Side-chain replacements in a minibinder for a STAS/SEC14 domain protein

The target was a STAS/SEC14 domain-containing protein from a Rhodospirillaceae bacterium, possibly a single domain of a longer chain. Its binding site was a largely helical surface of aromatic and aliphatic side chains, with several charged residues among them. The binder was a helical miniprotein of 79 residues.

Target sequence: MIEILPESQDNLVFLRAVAKLTDAEYQKLIPELESLLEKHGTARIYCDITEMEGWELAAAWDDFAFGVKHWNDFTKLALLGNQRWEELSVKIGDKLTKADVRYFPEEEKEAALAWISAA

Starting binder: SRELELLYAVYQLGYLMSNLPPSPYGRRANRVADAAIDVVEDILDRSDDDDALERAALILSRAVAEIRRILREEEEEQQ

Folding the sequences together gives this model.
């Protein structure tokens, strides 16, 4: 499951992934995110994947395609995680994009929230 | 492009790692990933030119292929 949390407002979006990410859920999420980008031009994303337990292949592909489509539409991304591959993914994303992309280990949640909230 | 190849490779790795079984095969896959991550981190910490991106993508792609072989080996044992 992946969802937009109620703390989200304007172009600051809080996401949480729990258990397996399905493509059906991701397909519902995409139009909401694109509507926010149309309204505000850019967005800041906080994504908690600490309880993610996998994803369908179609979901992984659609996430990749969405990221490529909106390559320059994000200014900051905070990923809260607990795996080495996640941290590498963030390092690569930060190096390859104009966005400030940062990885926070699970125990540093407060630091992640403070950082993403600062414009 | 080299950037898209690298991004695609890390997406493939992420897909496999997030779906790993809690088994000896999953632990073998984890060791393959850890070794590849160590090398790629070292490469990218030193450079981000096209050669570095190409080498990083190749290392990740090889790790992805090896992890897939490990997981297929487990599936065949369960038949």
């Amino acid at each position: 499951m992946i969802e937009i949390l109620p703390e989200s407002q304007d172009n600051l979006v809080f996401l949480r992934a729990v258990a397996k990410l399905t493509d059906a859920e991701y397909q519902k999420l995409i139009p909401e995110l694109e509507s926010l980008l149309e309204k505000h031009g850019t967005a800041r994303i906080y994504c908690d994947i600490t309880e993610m337990e996998g994803w369908e292949l179609a979901a992984a592909w659609d996430d990749f395609a969405f990221g490529v489509k909106h390559w320059n539409d994000f200014t900051k991304l905070a990923l809260l995680g607990n795996q080495r591959w996640e941290e590498l993914s963030v390092k690569i994303g930060d190096k390859l994009t104009k966005a400030d992309v940062r990885y926070f280990p699970e125990e540093e949640k407060e630091a992640a929230l403070a950082w993403i909230s600062a414009a | 492009s080299r950037e898209l190849e690298l991004l695609y490779a890390v997406y493939q790795l992420g897909y496999l790692m997030s779906n790993l079984p809690p088994s000896p095969y999953g632990r073998r896959a984890n060791r393959v990933a850890d070794a590849a991550i160590d090398v790629v981190e070292d490469i990218l910490d030193r450079s981000d030119d096209d050669d570095a991106l190409e080498r990083a993508a190749l290392i990740l792609s090889r790790a992805v292929a090896e992890i897939r072989r490990i997981l297929r080996e487990e599936e065949e044992e369960q038949q």

The binder's first helix lay against the target's Trp55, Phe64, Trp71, Trp85 and Ile92. Its second helix ran along target residues Arg84, Leu88, Lys91 and Lys95, and its third reached the target's Leu88 and Leu96.

All structures and effects described here came from computation, and none was measured in an experiment. Each variant was compared with the parent, meaning the best design up to that point, and its replacements were kept only if it improved on that parent.

1. Two binder replacements were made together, leucine 6 to glutamate and aspartate 45 to proline. Leu6 had rested against the target's Ile92, and Asp45 had formed a salt bridge with its Lys91. Predicted affinity fell sharply, and the complex could not be modelled reliably enough to read new contacts. A charge beside a hydrophobic patch and a proline in a helix are both plausible causes, but their effects could not be separated.

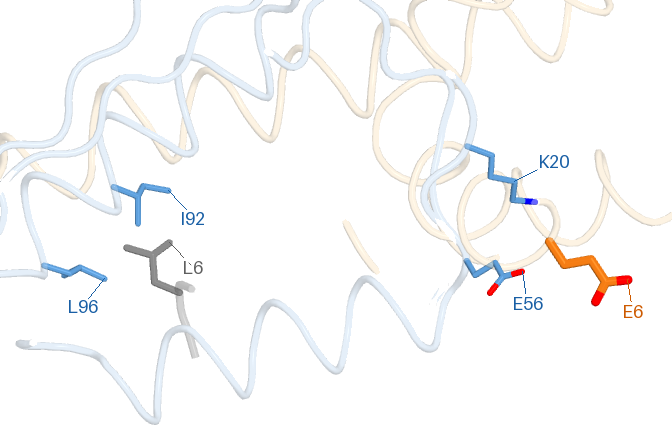
Leucine 6 to glutamate, laid onto the parent's pose near target Ile92 and Leu96, with the old side chain gray, the new one orange and target residues blue. In every panel, a dashed line is a polar contact in that particular model; only those that persist from model to model count as bonds in the text.

2. In the binder's second helix, aspartate 34 to glutamate lengthened a residue that had held the target's Arg84 through a salt bridge and a backbone hydrogen bond. Predicted affinity was essentially unchanged, and the parent stayed. Glu34 only grazed Arg84, which suggested that those close contacts were dispensable, at least while the position remained acidic.

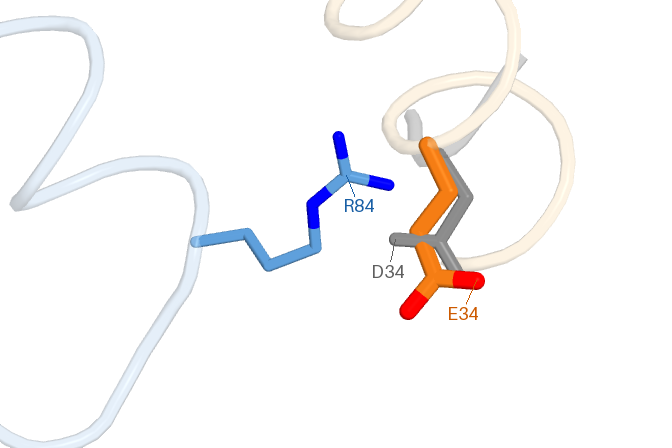
Aspartate 34 to glutamate, with the target's Arg84.

3. This variant combined leucine 7 to lysine with methionine 17 to valine, both in the first helix. Leu7 had touched the target's Phe64 and Trp71, and Met17 its Trp85. The pair was predicted to bind worse. Lys7 kept Phe64 but lost Trp71, while Val17 still met Trp85. Either a charge among aromatic rings or valine's poorer fit to a helix could have been responsible.

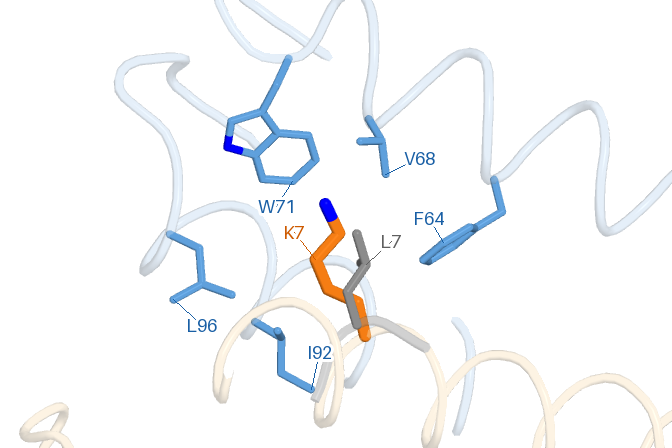
Leucine 7 to lysine, near target Phe64, Val68 and Trp71.

4. Aspartate 34 to tyrosine put an aromatic ring in place of the binder acid paired with the target's Arg84. The modelled interaction got weaker. Tyr34 lay against Arg84 without the polar bonds. Farther away, binder Leu44 lost its backbone hydrogen bond to target Lys95 and binder Leu53 left target Leu96, although binder Leu7 gained packing. Since glutamate had been tolerated, the missing negative charge was a likely cause.

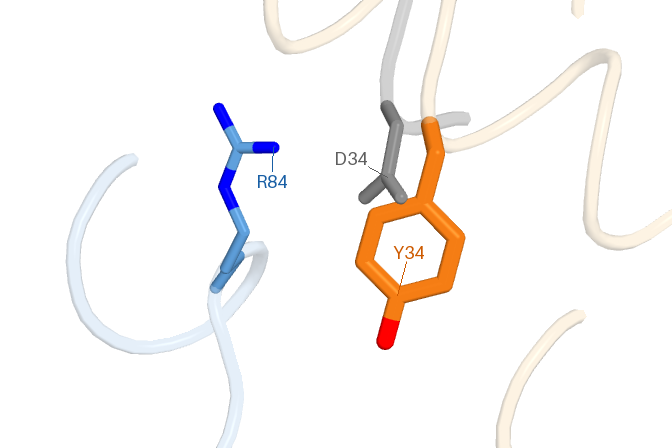
Aspartate 34 to tyrosine, beside the target's Arg84.

5. Glycine 14 to arginine added a long side chain where the first helix had only brushed the target's Trp55 and Trp85. Predicted affinity fell. Arg14 contacted both tryptophans and formed a salt bridge with target Asp63, but the binder's Tyr11 lost its hold on that aspartate and its Leu7 came off target Phe64. The arginine seemed to win its contacts by disturbing those of its neighbours.

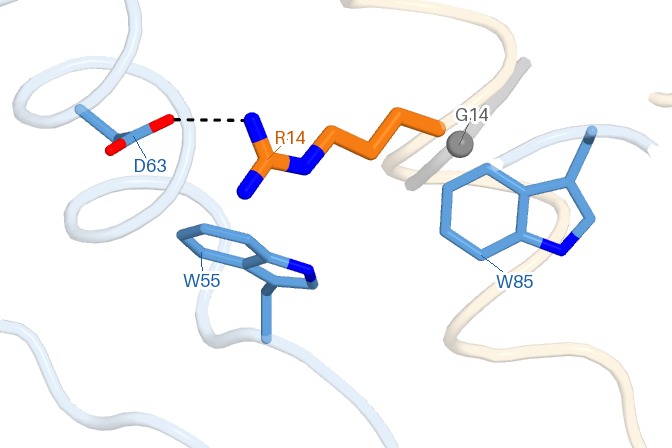
Glycine 14 to arginine, with target Trp55, Asp63 and Trp85.

6. Aspartate 38 to tyrosine replaced another second-helix acid that had formed a salt bridge with the target's Arg84. The variant was predicted to bind about as well as the parent and was not kept. Tyr38 made little contact with the arginine. The binder's Asp34 and Glu41 still paired with it, which probably made this bridge redundant.

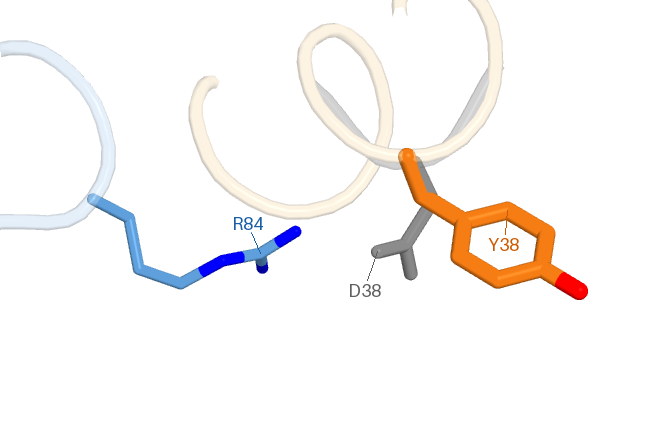
Aspartate 38 to tyrosine, next to the target's Arg84.

7. Tyrosine 11 to leucine was paired with leucine 53 to tryptophan. Binder Tyr11 had packed against the target's Trp55, Asp63 and Phe64 and hydrogen-bonded to Asp63, while Leu53, in the third helix, had touched its Leu96. Together the replacements weakened the modelled interaction. Leu11 retained only Phe64, whereas Trp53 spread across target Ile92, Lys95 and Leu96. Losing the tyrosine's broad reach was a plausible cost, though the bulky tryptophan may also have contributed.

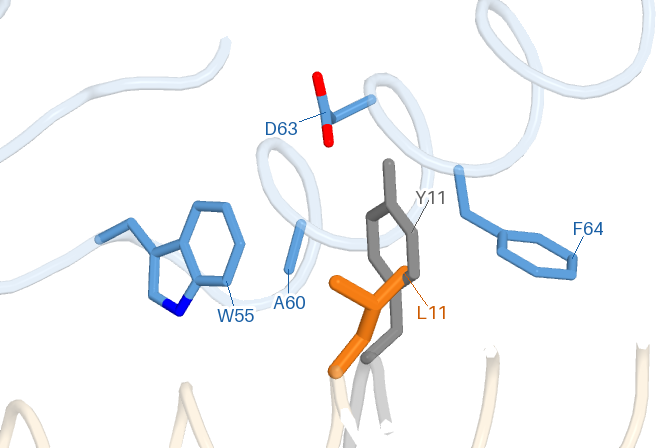
Tyrosine 11 to leucine, among target Trp55, Asp63 and Phe64.

8. Near the start of the first helix, glutamate 3 to aspartate shortened a side chain that had leaned on the target's Leu96. Predicted affinity held steady, so the parent remained. Asp3 kept both the contact and the charge, and side-chain length seemed to matter little between the two acids.

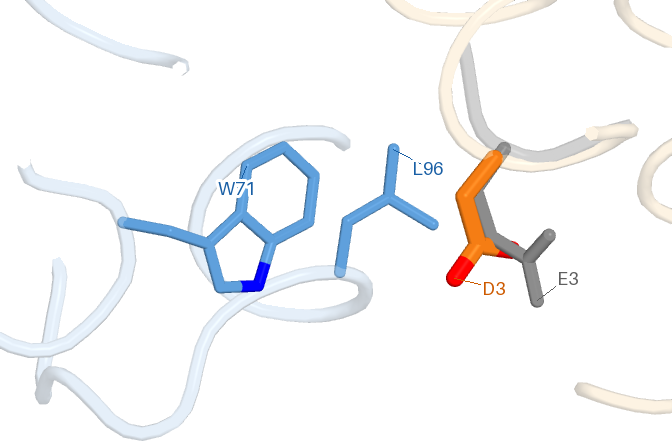
Glutamate 3 to aspartate, near target Trp71 and Leu96.

9. Tyrosine 15 to histidine changed a first-helix ring that had rested on the target's Trp55 and Leu57. This variant was predicted to bind worse. His15 kept both partners and added a hydrogen bond to the Trp55 backbone, while contacts shifted elsewhere, with binder Val10 leaving target Ile92 and binder Ile37 leaving target Leu88. The smaller, more polar ring probably covered this hydrophobic spot less well, despite the new bond.

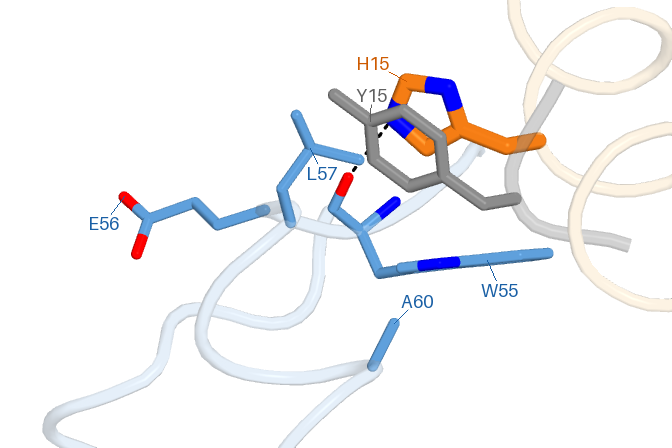
Tyrosine 15 to histidine, with target Trp55, Glu56, Leu57 and Ala60.

10. Leucine 7 to phenylalanine came with isoleucine 37 to leucine. Binder Leu7 had contacted the target's Phe64 and Trp71, and Ile37 its Arg84, Trp85 and Leu88. Predicted affinity dropped. Both positions kept their partners and Phe7 also reached target Leu96, but the binder's Val40, Leu44 and Leu53 each lost an interaction. Either new shape might have nudged the second and third helices away from the target.

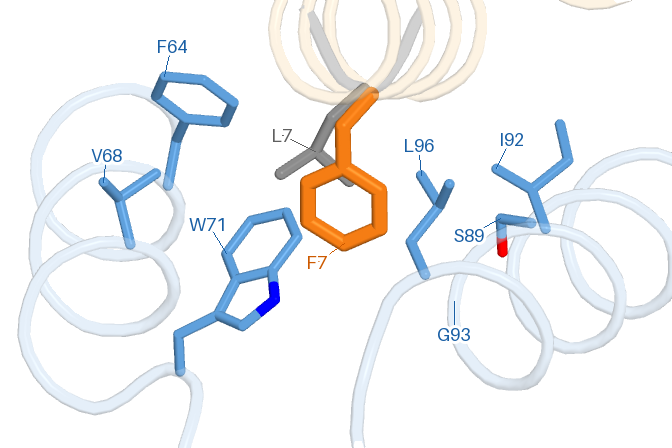
Leucine 7 to phenylalanine, among target Phe64, Trp71, Ile92 and Leu96.

11. Leucine 44 to tyrosine enlarged a second-helix residue that had touched the target's Ile92 and Lys95, with a backbone hydrogen bond to the latter. The modelled interaction was about as strong as before, and the parent stood. Tyr44 packed against target Lys91, Ile92 and Lys95 without that bond. Binder Leu4 gained contacts while binder Tyr11 lost those with target Asp63, so gains and losses may have cancelled.

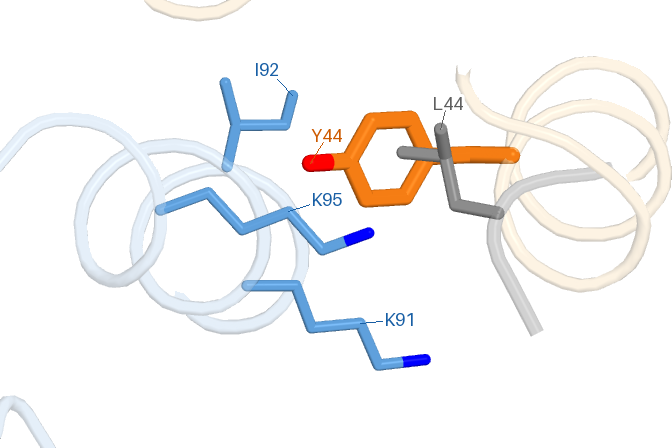
Leucine 44 to tyrosine, with target Lys91, Ile92 and Lys95.

12. Glycine 14 to tyrosine placed a ring at the binder position that had scarcely reached the target's Trp55 and Trp85. The result was a fall in predicted affinity. Tyr14 packed against both tryptophans, while binder Leu60 lost touch with target Leu88. With arginine also unfavourable, the likely explanation was too little room for a large side chain, whether charged or aromatic.

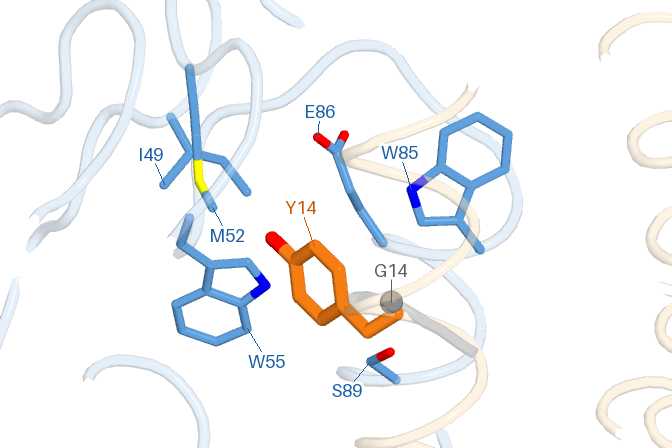
Glycine 14 to tyrosine, near target Met52, Trp55, Trp85 and Ser89.

13. Leucine 6 to phenylalanine altered the first-helix residue resting on the target's Ile92. Predicted affinity showed no real change, and the replacement was not carried forward. Phe6 touched target Leu96 as well as Ile92, while binder Leu60 lost target Leu88. The position apparently accepted a larger hydrophobic group without profiting from it.

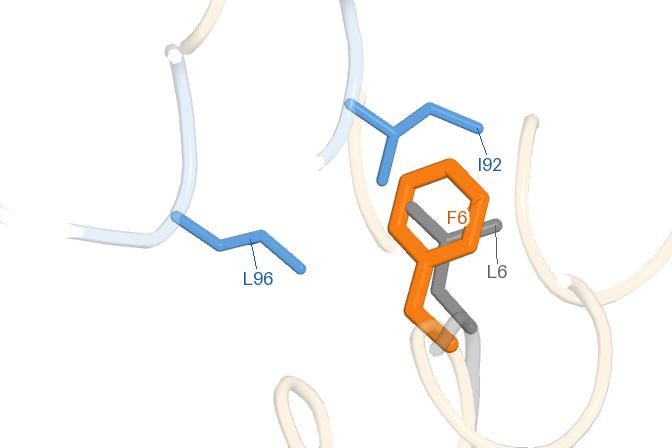
Leucine 6 to phenylalanine, beside target Ile92 and Leu96.

14. Serine 18 to aspartate replaced a first-helix residue that had hydrogen-bonded to the target's Trp55 and, backbone to backbone, to its Gly54. The modelled interaction weakened. Asp18 gave up both bonds, packed against target Gly54 and Trp85, and hydrogen-bonded to target Gln83 and Trp85 instead. These neutral partners may not have repaid the cost of taking a carboxylate out of water.

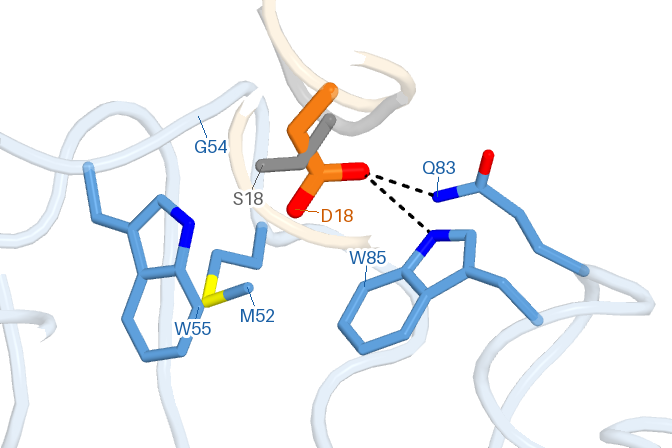
Serine 18 to aspartate, with target Gly54, Trp55, Gln83 and Trp85.

15. Aspartate 34 to glutamine put a neutral amide where the binder had a salt bridge and a backbone hydrogen bond to the target's Arg84. It was predicted to bind worse. Gln34 still hydrogen-bonded to the arginine, but the distant contacts with target Lys95 and Leu96 were lost, just as with tyrosine. Glutamine and the tolerated glutamate are nearly the same size, which pointed to charge as the useful property.

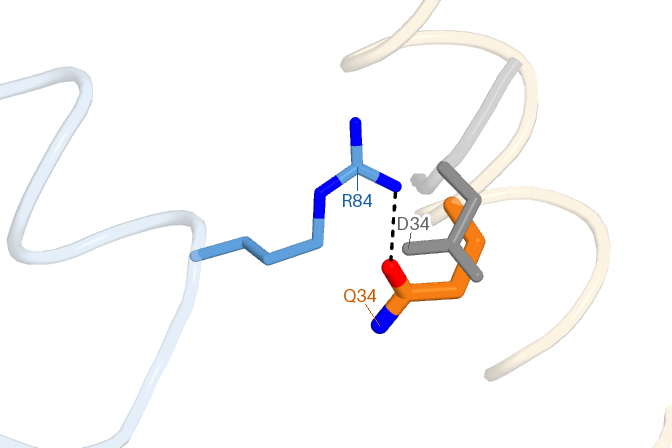
Aspartate 34 to glutamine, with the target's Arg84.

16. Valine 10 to isoleucine added a carbon to a first-helix side chain that had sat against the target's Ser89 and Ile92. Predicted affinity rose, and this variant became the parent. Ile10 kept both contacts and extended to target Leu88. It probably filled a small hydrophobic gap while preserving valine's branched shape near the backbone.

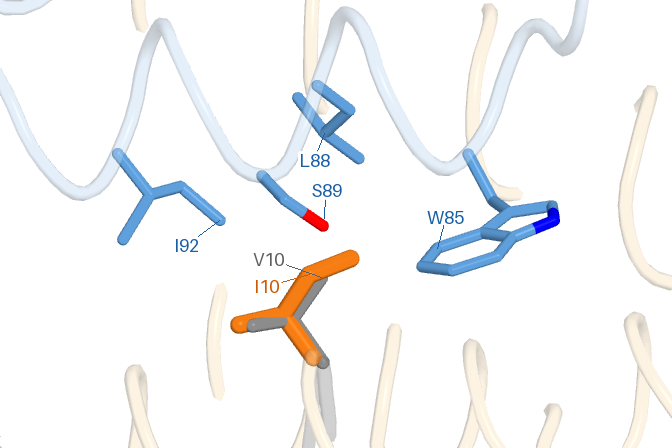
Valine 10 to isoleucine, among target Trp85, Leu88, Ser89 and Ile92.

17. On the Ile10 parent, glutamate 3 to phenylalanine was combined with tyrosine 8 to phenylalanine. Here binder Glu3 had touched the target's Trp71 and Leu96, and Tyr8 its Phe64. The modelled interaction got weaker. Phe3 kept only Leu96, and Phe8 still met Phe64. These small contact changes did not clearly explain the decline or assign it to either replacement.

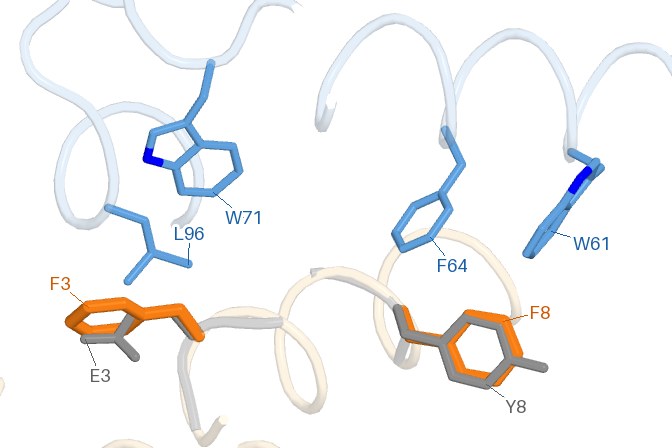
Glutamate 3 to phenylalanine and tyrosine 8 to phenylalanine, with target Trp61, Phe64, Trp71 and Leu96.

18. Leucine 7 to methionine was made alongside isoleucine 10 to phenylalanine. Binder Leu7 had lain against the target's Phe64 and Trp71, and Ile10 against its Leu88, Ser89 and Ile92. The variant was predicted to bind far worse. Met7 traded Phe64 for target Leu96, Phe10 added target Trp85, and binder Leu60 lost target Leu88. The ring may have overfilled the space that suited isoleucine, though methionine's share could not be isolated.

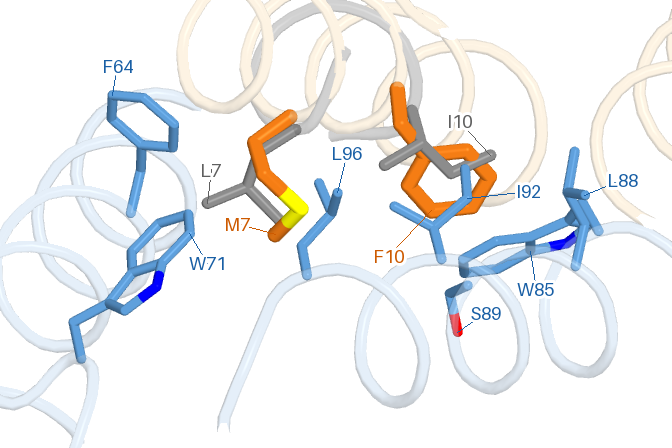
Isoleucine 10 to phenylalanine and leucine 7 to methionine, with target Phe64, Trp71, Trp85, Leu88 and Ile92.

19. Glutamate 3 to arginine was joined with leucine 7 to alanine. Binder Glu3 had contacted the target's Trp71 and Leu96, and Leu7 its Phe64 and Trp71. The modelled interaction got stronger, and both replacements were kept. Arg3 touched only Leu96 and Ala7 only Trp71, while binder Leu44 picked up target Ile92 and binder Leu60 lost target Leu88. A smaller residue at 7 may have let the helix settle, or the reversed charge at 3 may have suited this acidic target, but neither was tested alone.

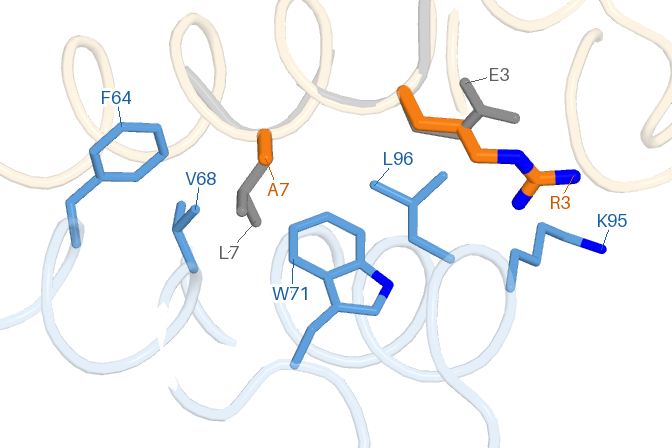
Leucine 7 to alanine and glutamate 3 to arginine, near target Phe64, Trp71, Lys95 and Leu96.

The best design overall was variant 19, which carried Arg3, Ala7 and Ile10 and was predicted to bind far better than the starting binder.

Final binder: SRRLELAYAIYQLGYLMSNLPPSPYGRRANRVADAAIDVVEDILDRSDDDDALERAALILSRAVAEIRRILREEEEEQQ

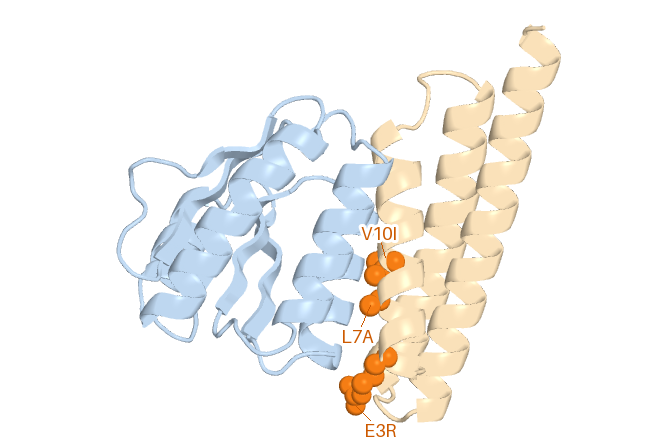
The whole final complex, with the target pale blue, the binder pale orange and the side chains that differ from the start as orange spheres.

Against this target, the predictions favoured a close fit along the binder's first helix over added bulk. The one gain traceable to a single replacement was a medium, branched hydrophobic residue at position 10, facing target Leu88, Ser89 and Ile92. Glycine was preferred at 14, beside target Trp55 and Trp85, with tyrosine at 15 and serine at 18 near the target's Trp55 loop. Tyrosine at 11, spanning target Trp55, Asp63 and Phe64, also looked worth keeping, although it was replaced only as part of a pair. Alanine at 7 and arginine at 3 were favoured together.

On the second helix, the predictions favoured an acid at 34, facing target Arg84, while the acid at 38 was optional. Binder Ile37 and Val40 covered target Leu88 in the final model, and positions 6 and 44, over target Ile92, accepted either leucine or the aromatic residue tried. The choices to avoid, by these predictions, were large side chains at 14, histidine at 15, aspartate at 18 and neutral residues at 34. The steepest predicted losses came from glutamate at 6 with proline at 45, and from methionine at 7 with phenylalanine at 10.